The binding site on this target, a peptidase A2 domain-containing protein from the Terrabacteria group, is built largely from alanine, proline and other nonpolar residues, with charged groups at its margins. Such side chains offer nothing to hydrogen-bond with, so a binder must fit their shape closely and find polar partners in the backbone or at the rim. The binder here is a 123-residue nanobody. All structures and effects described are predictions, and none rests on a measurement.

Target sequence: MGTFRQHIEVGSSEAGPFAPVEALVDTGATYTLLPRAVVAPLGVRPREREEFILAGGRMVEREIAIVVVRLDGRTRPTVCVIDDVAPNALLGTVTLEGFGLAVDPVNRRLIPAPKYLA

Starting nanobody: QVQLQESGGGLVQPGGSLRLSCAASGDTSGIDAVGWYRQAPGHQRELVAVKLDNGLELYTESVKGRFTISRDNARKMVYLQMNSLKPEDTAVYYCNAYKIDRRGSTVRYYDYWGQGTQVTVSS

Numbering runs sequentially along each chain and follows no antibody scheme. In the starting model, the nanobody's CDR1 and CDR3 meet a helical stretch of the target spanning R36 to L42, while CDR2 and the adjoining framework lie along target residues A15 to P20. Each variant is made from, and compared with, the best design so far, called the reference. Replacements are always in the nanobody.

## Variant 1: Y59→L and Y98→F

Combining Y59→L in CDR2 with Y98→F in CDR3 has a strongly negative predicted effect. In the reference, Y59 only grazes target P17, whereas Y98 packs against target P41 and R45 and hydrogen-bonds to R45. The variant has no reliable binding pose. It lacks both the ring at 59 and the hydroxyl at 98, and either loss could be responsible.

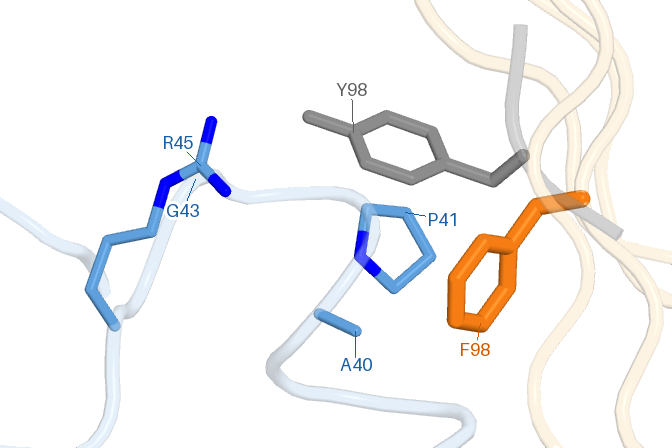
Y98→F near target A40, P41, G43 and R45, with the old side chain in gray, the new one in orange and target residues in blue. Each close-up shows one of several predicted models, with close polar atoms joined by dashes; the text goes by what most predictions agree on, which may be fewer bonds.

## Variant 2: A33→M and Y98→K

With A33→M in CDR1 and Y98→K, computed binding goes down sharply. Both original residues rest on target P41, and the variant cannot be placed with confidence. Methionine may crowd the proline, and lysine would bring a positive charge near target R45, but the effects cannot be separated.

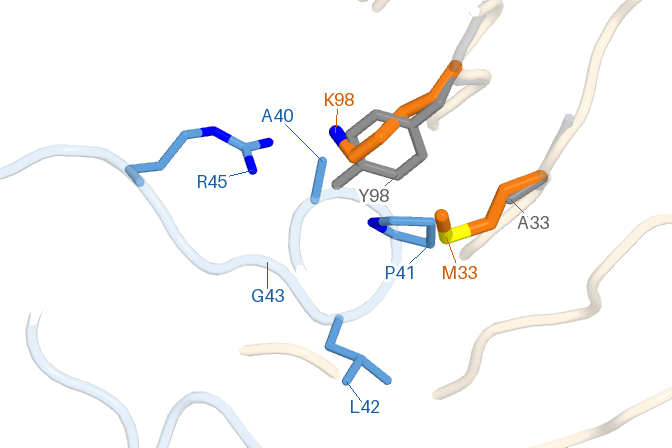
A33→M and Y98→K laid onto the reference pose, near target A40, P41, L42 and R45.

## Variant 3: L52→H

The CDR2 replacement L52→H is predicted to be highly deleterious. L52 makes only marginal contact with target P41, yet no dependable pose remains with histidine. A polar imidazole may suit this nonpolar surface poorly, although so light a contact does not explain the size of the loss.

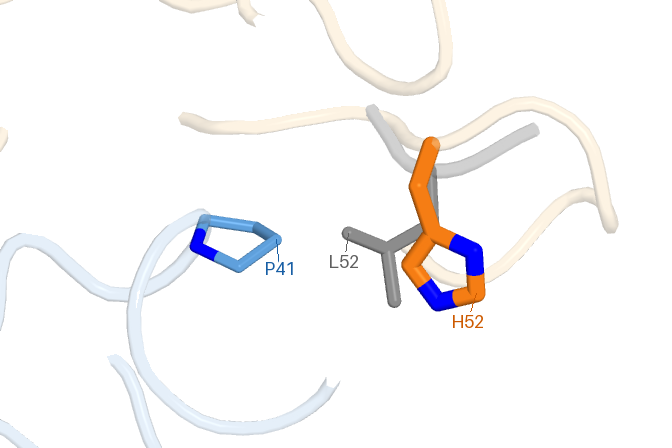
L52→H laid onto the reference pose, beside target P41.

## Variant 4: L58→I and Y59→N

Predicted affinity falls steeply when the CDR2 neighbors change together, as L58→I and Y59→N. Reference L58 lies against target F18 and A19, with Y59 brushing P17. The variant yields no convincing complex. Isoleucine branches closer to the backbone and asparagine is small and polar, so either might disturb this segment.

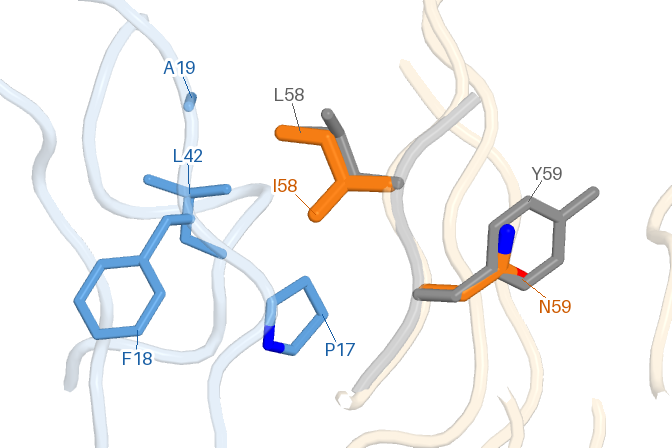
L58→I and Y59→N laid onto the reference pose, near target P17, F18, A19 and L42.

## Variant 5: L58→I and Y59→F

The pair L58→I and Y59→F is inferior by the score. I58 packs against target A19 and L42 instead of F18 and A19, while F59 still skims P17.

The nanobody shifts: its Y37 hydrogen-bonds to the backbone of target P41, and its L52 reaches target A37 and V38. In exchange, A33 leaves target P41, L47 leaves target L42, and T60 loses its bond to the backbone of target A15. The loss is milder than in variant 4, suggesting that phenylalanine substitutes for Y59 better than asparagine does.

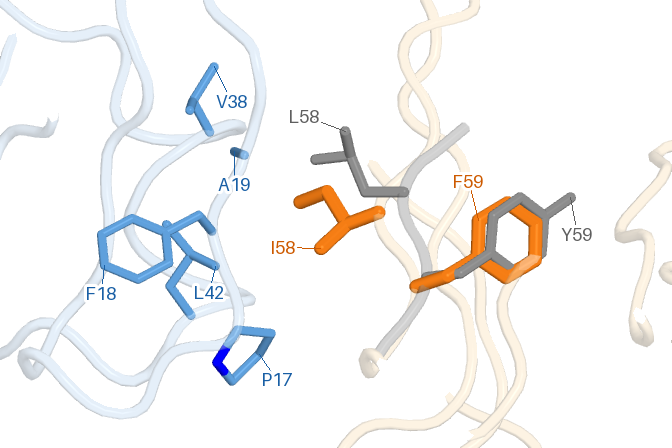
L58→I and Y59→F with the old binder laid onto the new pose, near target P17, F18, A19, V38 and L42.

## Variant 6: S105→F and D111→A

Together, the CDR3 replacements S105→F and D111→A are predicted to be about neutral. F105 only brushes target D84 and V85, little more than serine did, and A111 gives up the salt bridge to target R45.

Nanobody E61 also loses its salt bridge to target R70, while L58 gains contact with target P17, and Y98 and V107 bond to the backbone of target A40 and D84, respectively. Either these changes offset one another or the salt bridges contribute little. The reference is unchanged.

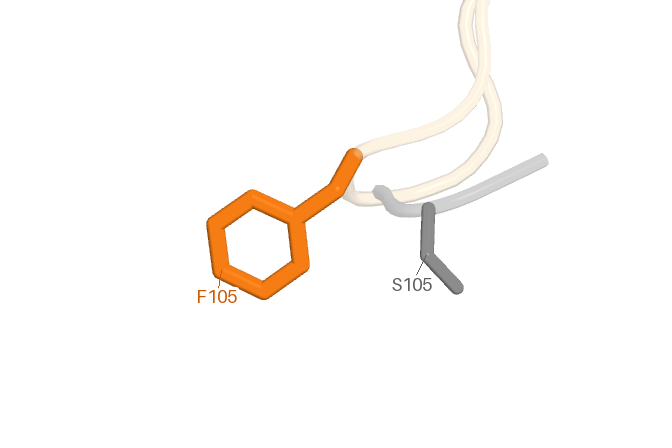
S105→F with the old binder laid onto the new pose, with no target residue close enough to be drawn.

## Variant 7: A33→I

For A33→I, the predicted effect is strongly negative. The alanine methyl group sits against target P41, and with isoleucine no trustworthy pose is found. The likely cause is lack of room for a larger side chain, which would also fit the methionine in variant 2.

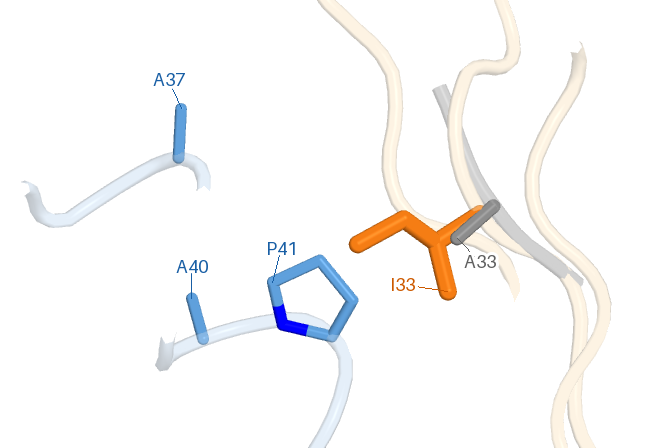
A33→I laid onto the reference pose, near target A37, A40 and P41.

## Variant 8: D32→Y

With D32→Y in CDR1, predicted affinity rises. The aspartate has no lasting contact with the target, whereas tyrosine packs against target A37 and P41. A broad ring plausibly covers these small nonpolar residues in a way that a short, charged side chain cannot.

Nanobody Y98 also gains a hydrogen bond to the backbone of target A40, and Y109 gains contact with target D84, although the D111 salt bridge to target R45 is lost. This variant becomes the reference.

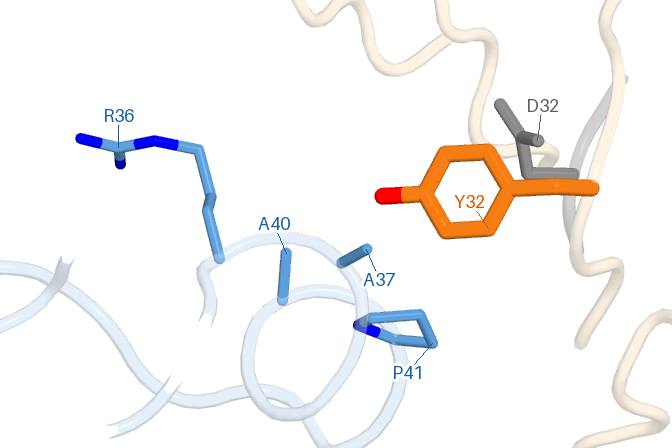
D32→Y near target R36, A37, A40 and P41.

## Variant 9: Y59→L

Computed binding goes far down with Y59→L alone, and no credible pose remains. This replacement could therefore account for the result of variant 1 without help from Y98→F. The faint contact of Y59 with target P17 does not explain such sensitivity; the tyrosine may instead support the nanobody's own structure.

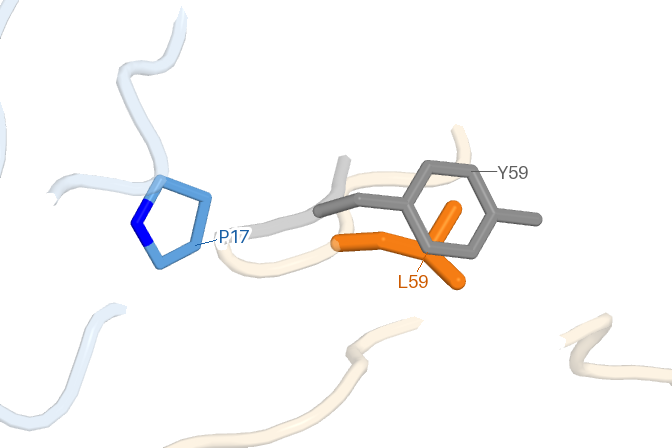
Y59→L beside target P17.

## Variant 10: Y59→H

Y59→H is far inferior by the score. A pose persists, with histidine grazing target P17 as tyrosine does. However, nanobody T60 and E61 lose their hydrogen bonds to the backbone of target A15, and Y98 loses its bond to target A40. Y59 may help position its neighbors, a role that the smaller, more polar ring apparently cannot fill.

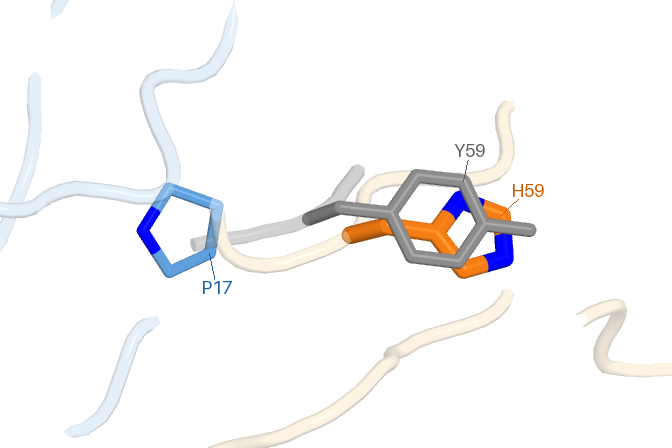
Y59→H beside target P17.

## Variant 11: Y109→S

The predicted effect of Y109→S in CDR3 is large and negative. Y109 lies against target R36, A37 and D84, spanning the helix and an adjacent loop, and the serine variant has no well-defined pose. Serine keeps a hydroxyl but probably lacks the reach and surface to bridge these regions.

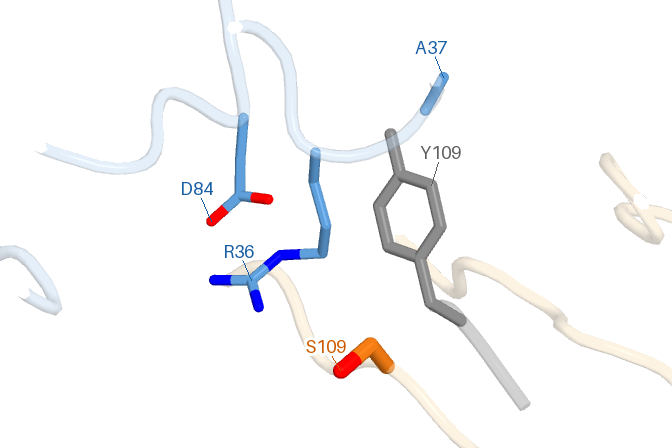
Y109→S near target R36, A37 and D84.

## Variant 12: Y98→V

Predicted affinity falls sharply with Y98→V. In the current reference, Y98 covers target A40 and P41 and hydrogen-bonds to the A40 backbone. Valine is short and has no side-chain donor, so it can probably do neither job, and the complex is no longer modelled with confidence.

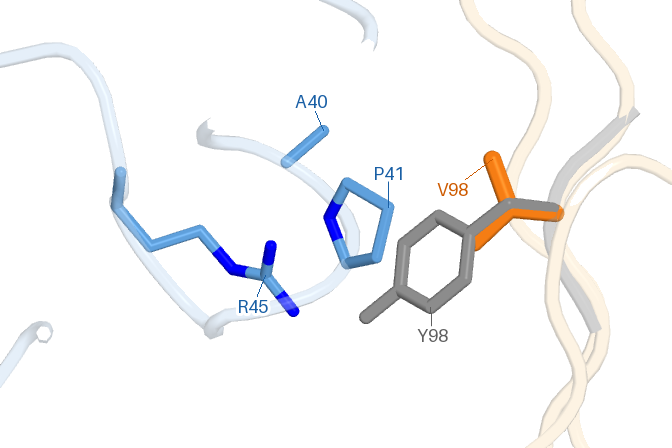
Y98→V laid onto the reference pose, near target A40, P41 and R45.

## Variant 13: D111→Q

D111→Q leaves computed binding essentially unchanged. D111 is now only at the edge of contact with target R45, and glutamine makes no persistent target contact. As in variant 6, the negative charge appears dispensable. The reference stays as it is.

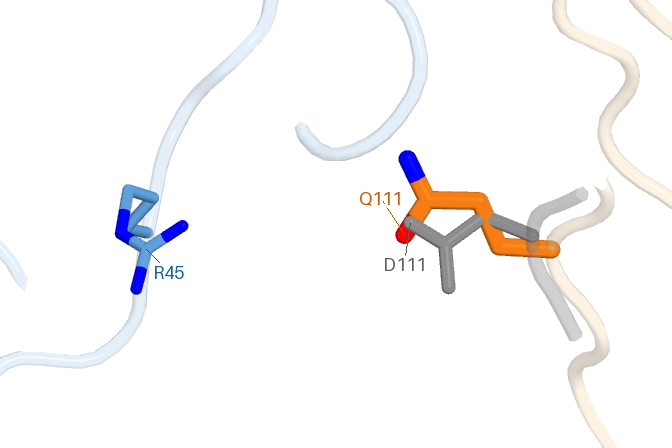
D111→Q near target R45.

## Variant 14: L56→F

In CDR2, L56→F is predicted to be severely deleterious. Leucine packs against target P20, while the phenylalanine variant finds no reliable pose. Both side chains are nonpolar, which points to shape: the larger, rigid ring may not fit against this strand.

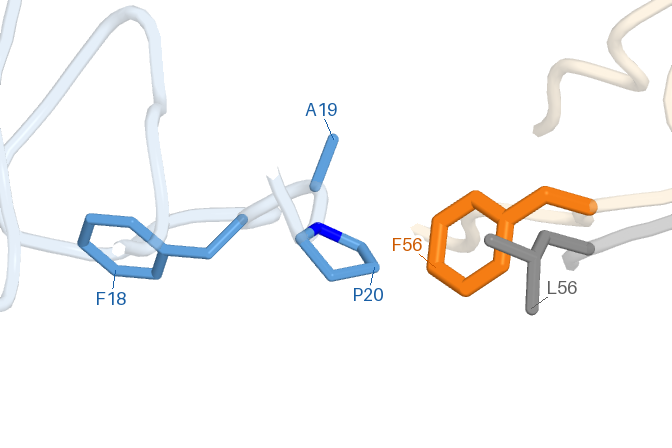
L56→F near target F18, A19 and P20.

## Variant 15: L58→I

On its own, L58→I makes computed binding go down steeply. L58 lies along target P17, F18 and A19, and its isomer gives no convincing pose, suggesting that the position of the branch matters. I58 also accompanies the losses in variants 4 and 5, although the contacts do not show why variant 5, made from the earlier reference, suffers less.

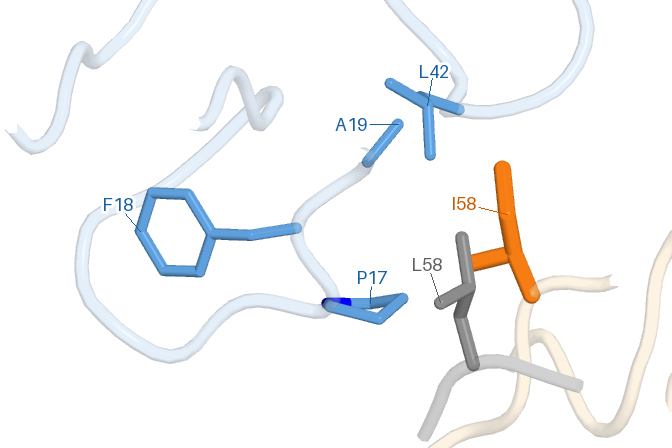
L58→I near target P17, F18, A19 and L42.

## Variant 16: L52→Y and D111→E

The combination of L52→Y and D111→E is superior by the score. Where leucine only grazes target P41, Y52 packs against V38 and P41 and hydrogen-bonds to the V38 backbone. E111, longer than aspartate, forms a salt bridge with target R45. The backbone-directed bonds from nanobody T60 and E61 to target A15, and from Y98 to target A40, are lost.

Tyrosine offers more nonpolar surface and a longer reach than the histidine of variant 3, which may explain the contrast. Neither replacement is tested alone, however, so the gain belongs to the pair. Both are carried into the new reference.

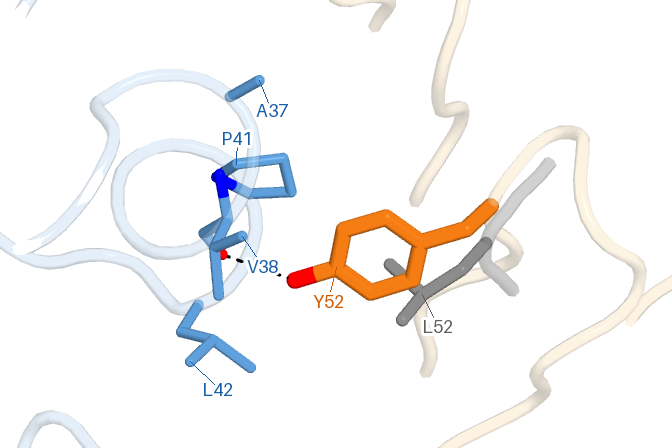
L52→Y near target A37, V38, P41 and L42.

## Variant 17: Y98→W

The predicted effect of Y98→W is positive. Tryptophan keeps the packing against target A40 and P41 and restores a hydrogen bond to the A40 backbone. The indole probably suits the position because it combines a broad face with an NH donor, both of which valine lacks.

Nanobody Y32 gains a bond to the backbone of target A37, and T60 and E61 regain theirs to target A15, while L58 loses contact with target P17. The replacement is retained.

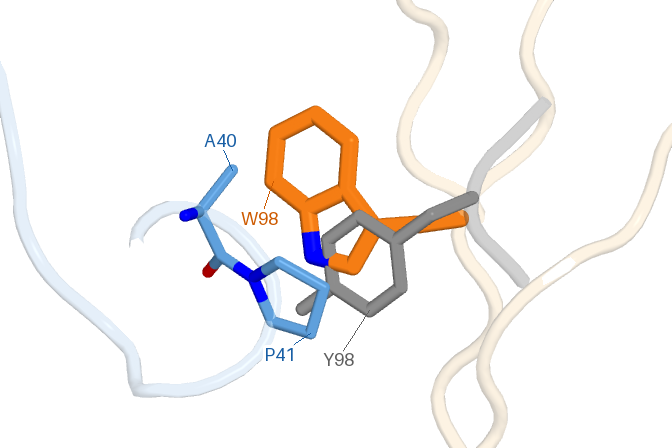
Y98→W against target A40 and P41.

## Final design

Variant 17 is the best design overall. It carries D32→Y, L52→Y, Y98→W and D111→E, is far superior to the starting nanobody by the score, and has a confidently predicted interface.

Final nanobody: QVQLQESGGGLVQPGGSLRLSCAASGDTSGIYAVGWYRQAPGHQRELVAVKYDNGLELYTESVKGRFTISRDNARKMVYLQMNSLKPEDTAVYYCNAWKIDRRGSTVRYYEYWGQGTQVTVSS

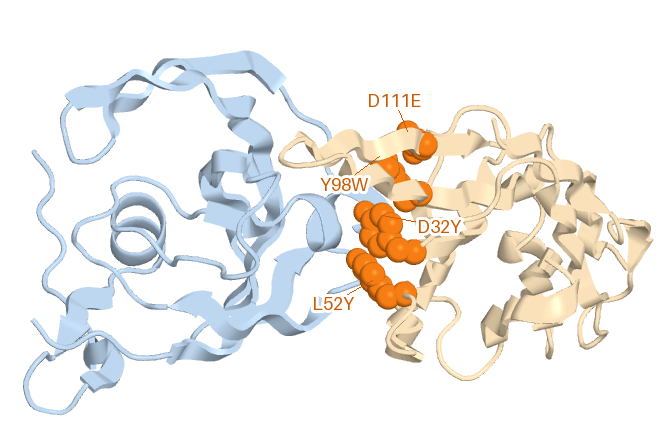
The final complex, with the target in pale blue, the nanobody in pale orange and the side chains that differ from the start as orange spheres.

## What the predictions favor

The predictions favor large aromatic side chains that cover the target helix and also hydrogen-bond to its backbone. Nanobody Y32, Y52 and W98 all pack around target P41, and bond to the backbone of target A37, V38 and A40, respectively. The evidence is direct for Y32 and W98, while Y52 is tested only together with E111. Nanobody Y109 extends the pattern, covering target R36, A37 and D84 and bonding to the D84 backbone.

Elsewhere, fit appears to matter more than size. The nanobody is best left with a small alanine at 33, which joins V50 against target P41, and with leucines at 56 and 58 along target F18 to P20. Its L47 rests on target P17 and L42, and its T60 and E61 hold the backbone of target A15. Tyrosine is preferred at 59 despite minimal target contact.

Charge pairing at the rim seems secondary: position 111 tolerates neutral residues, and no salt bridge is among the principal contacts of the final model. The changes to avoid are added bulk at 33 or 56, isoleucine at 58, histidine at 52, smaller side chains at 59, and short, nonaromatic residues at 98 or 109.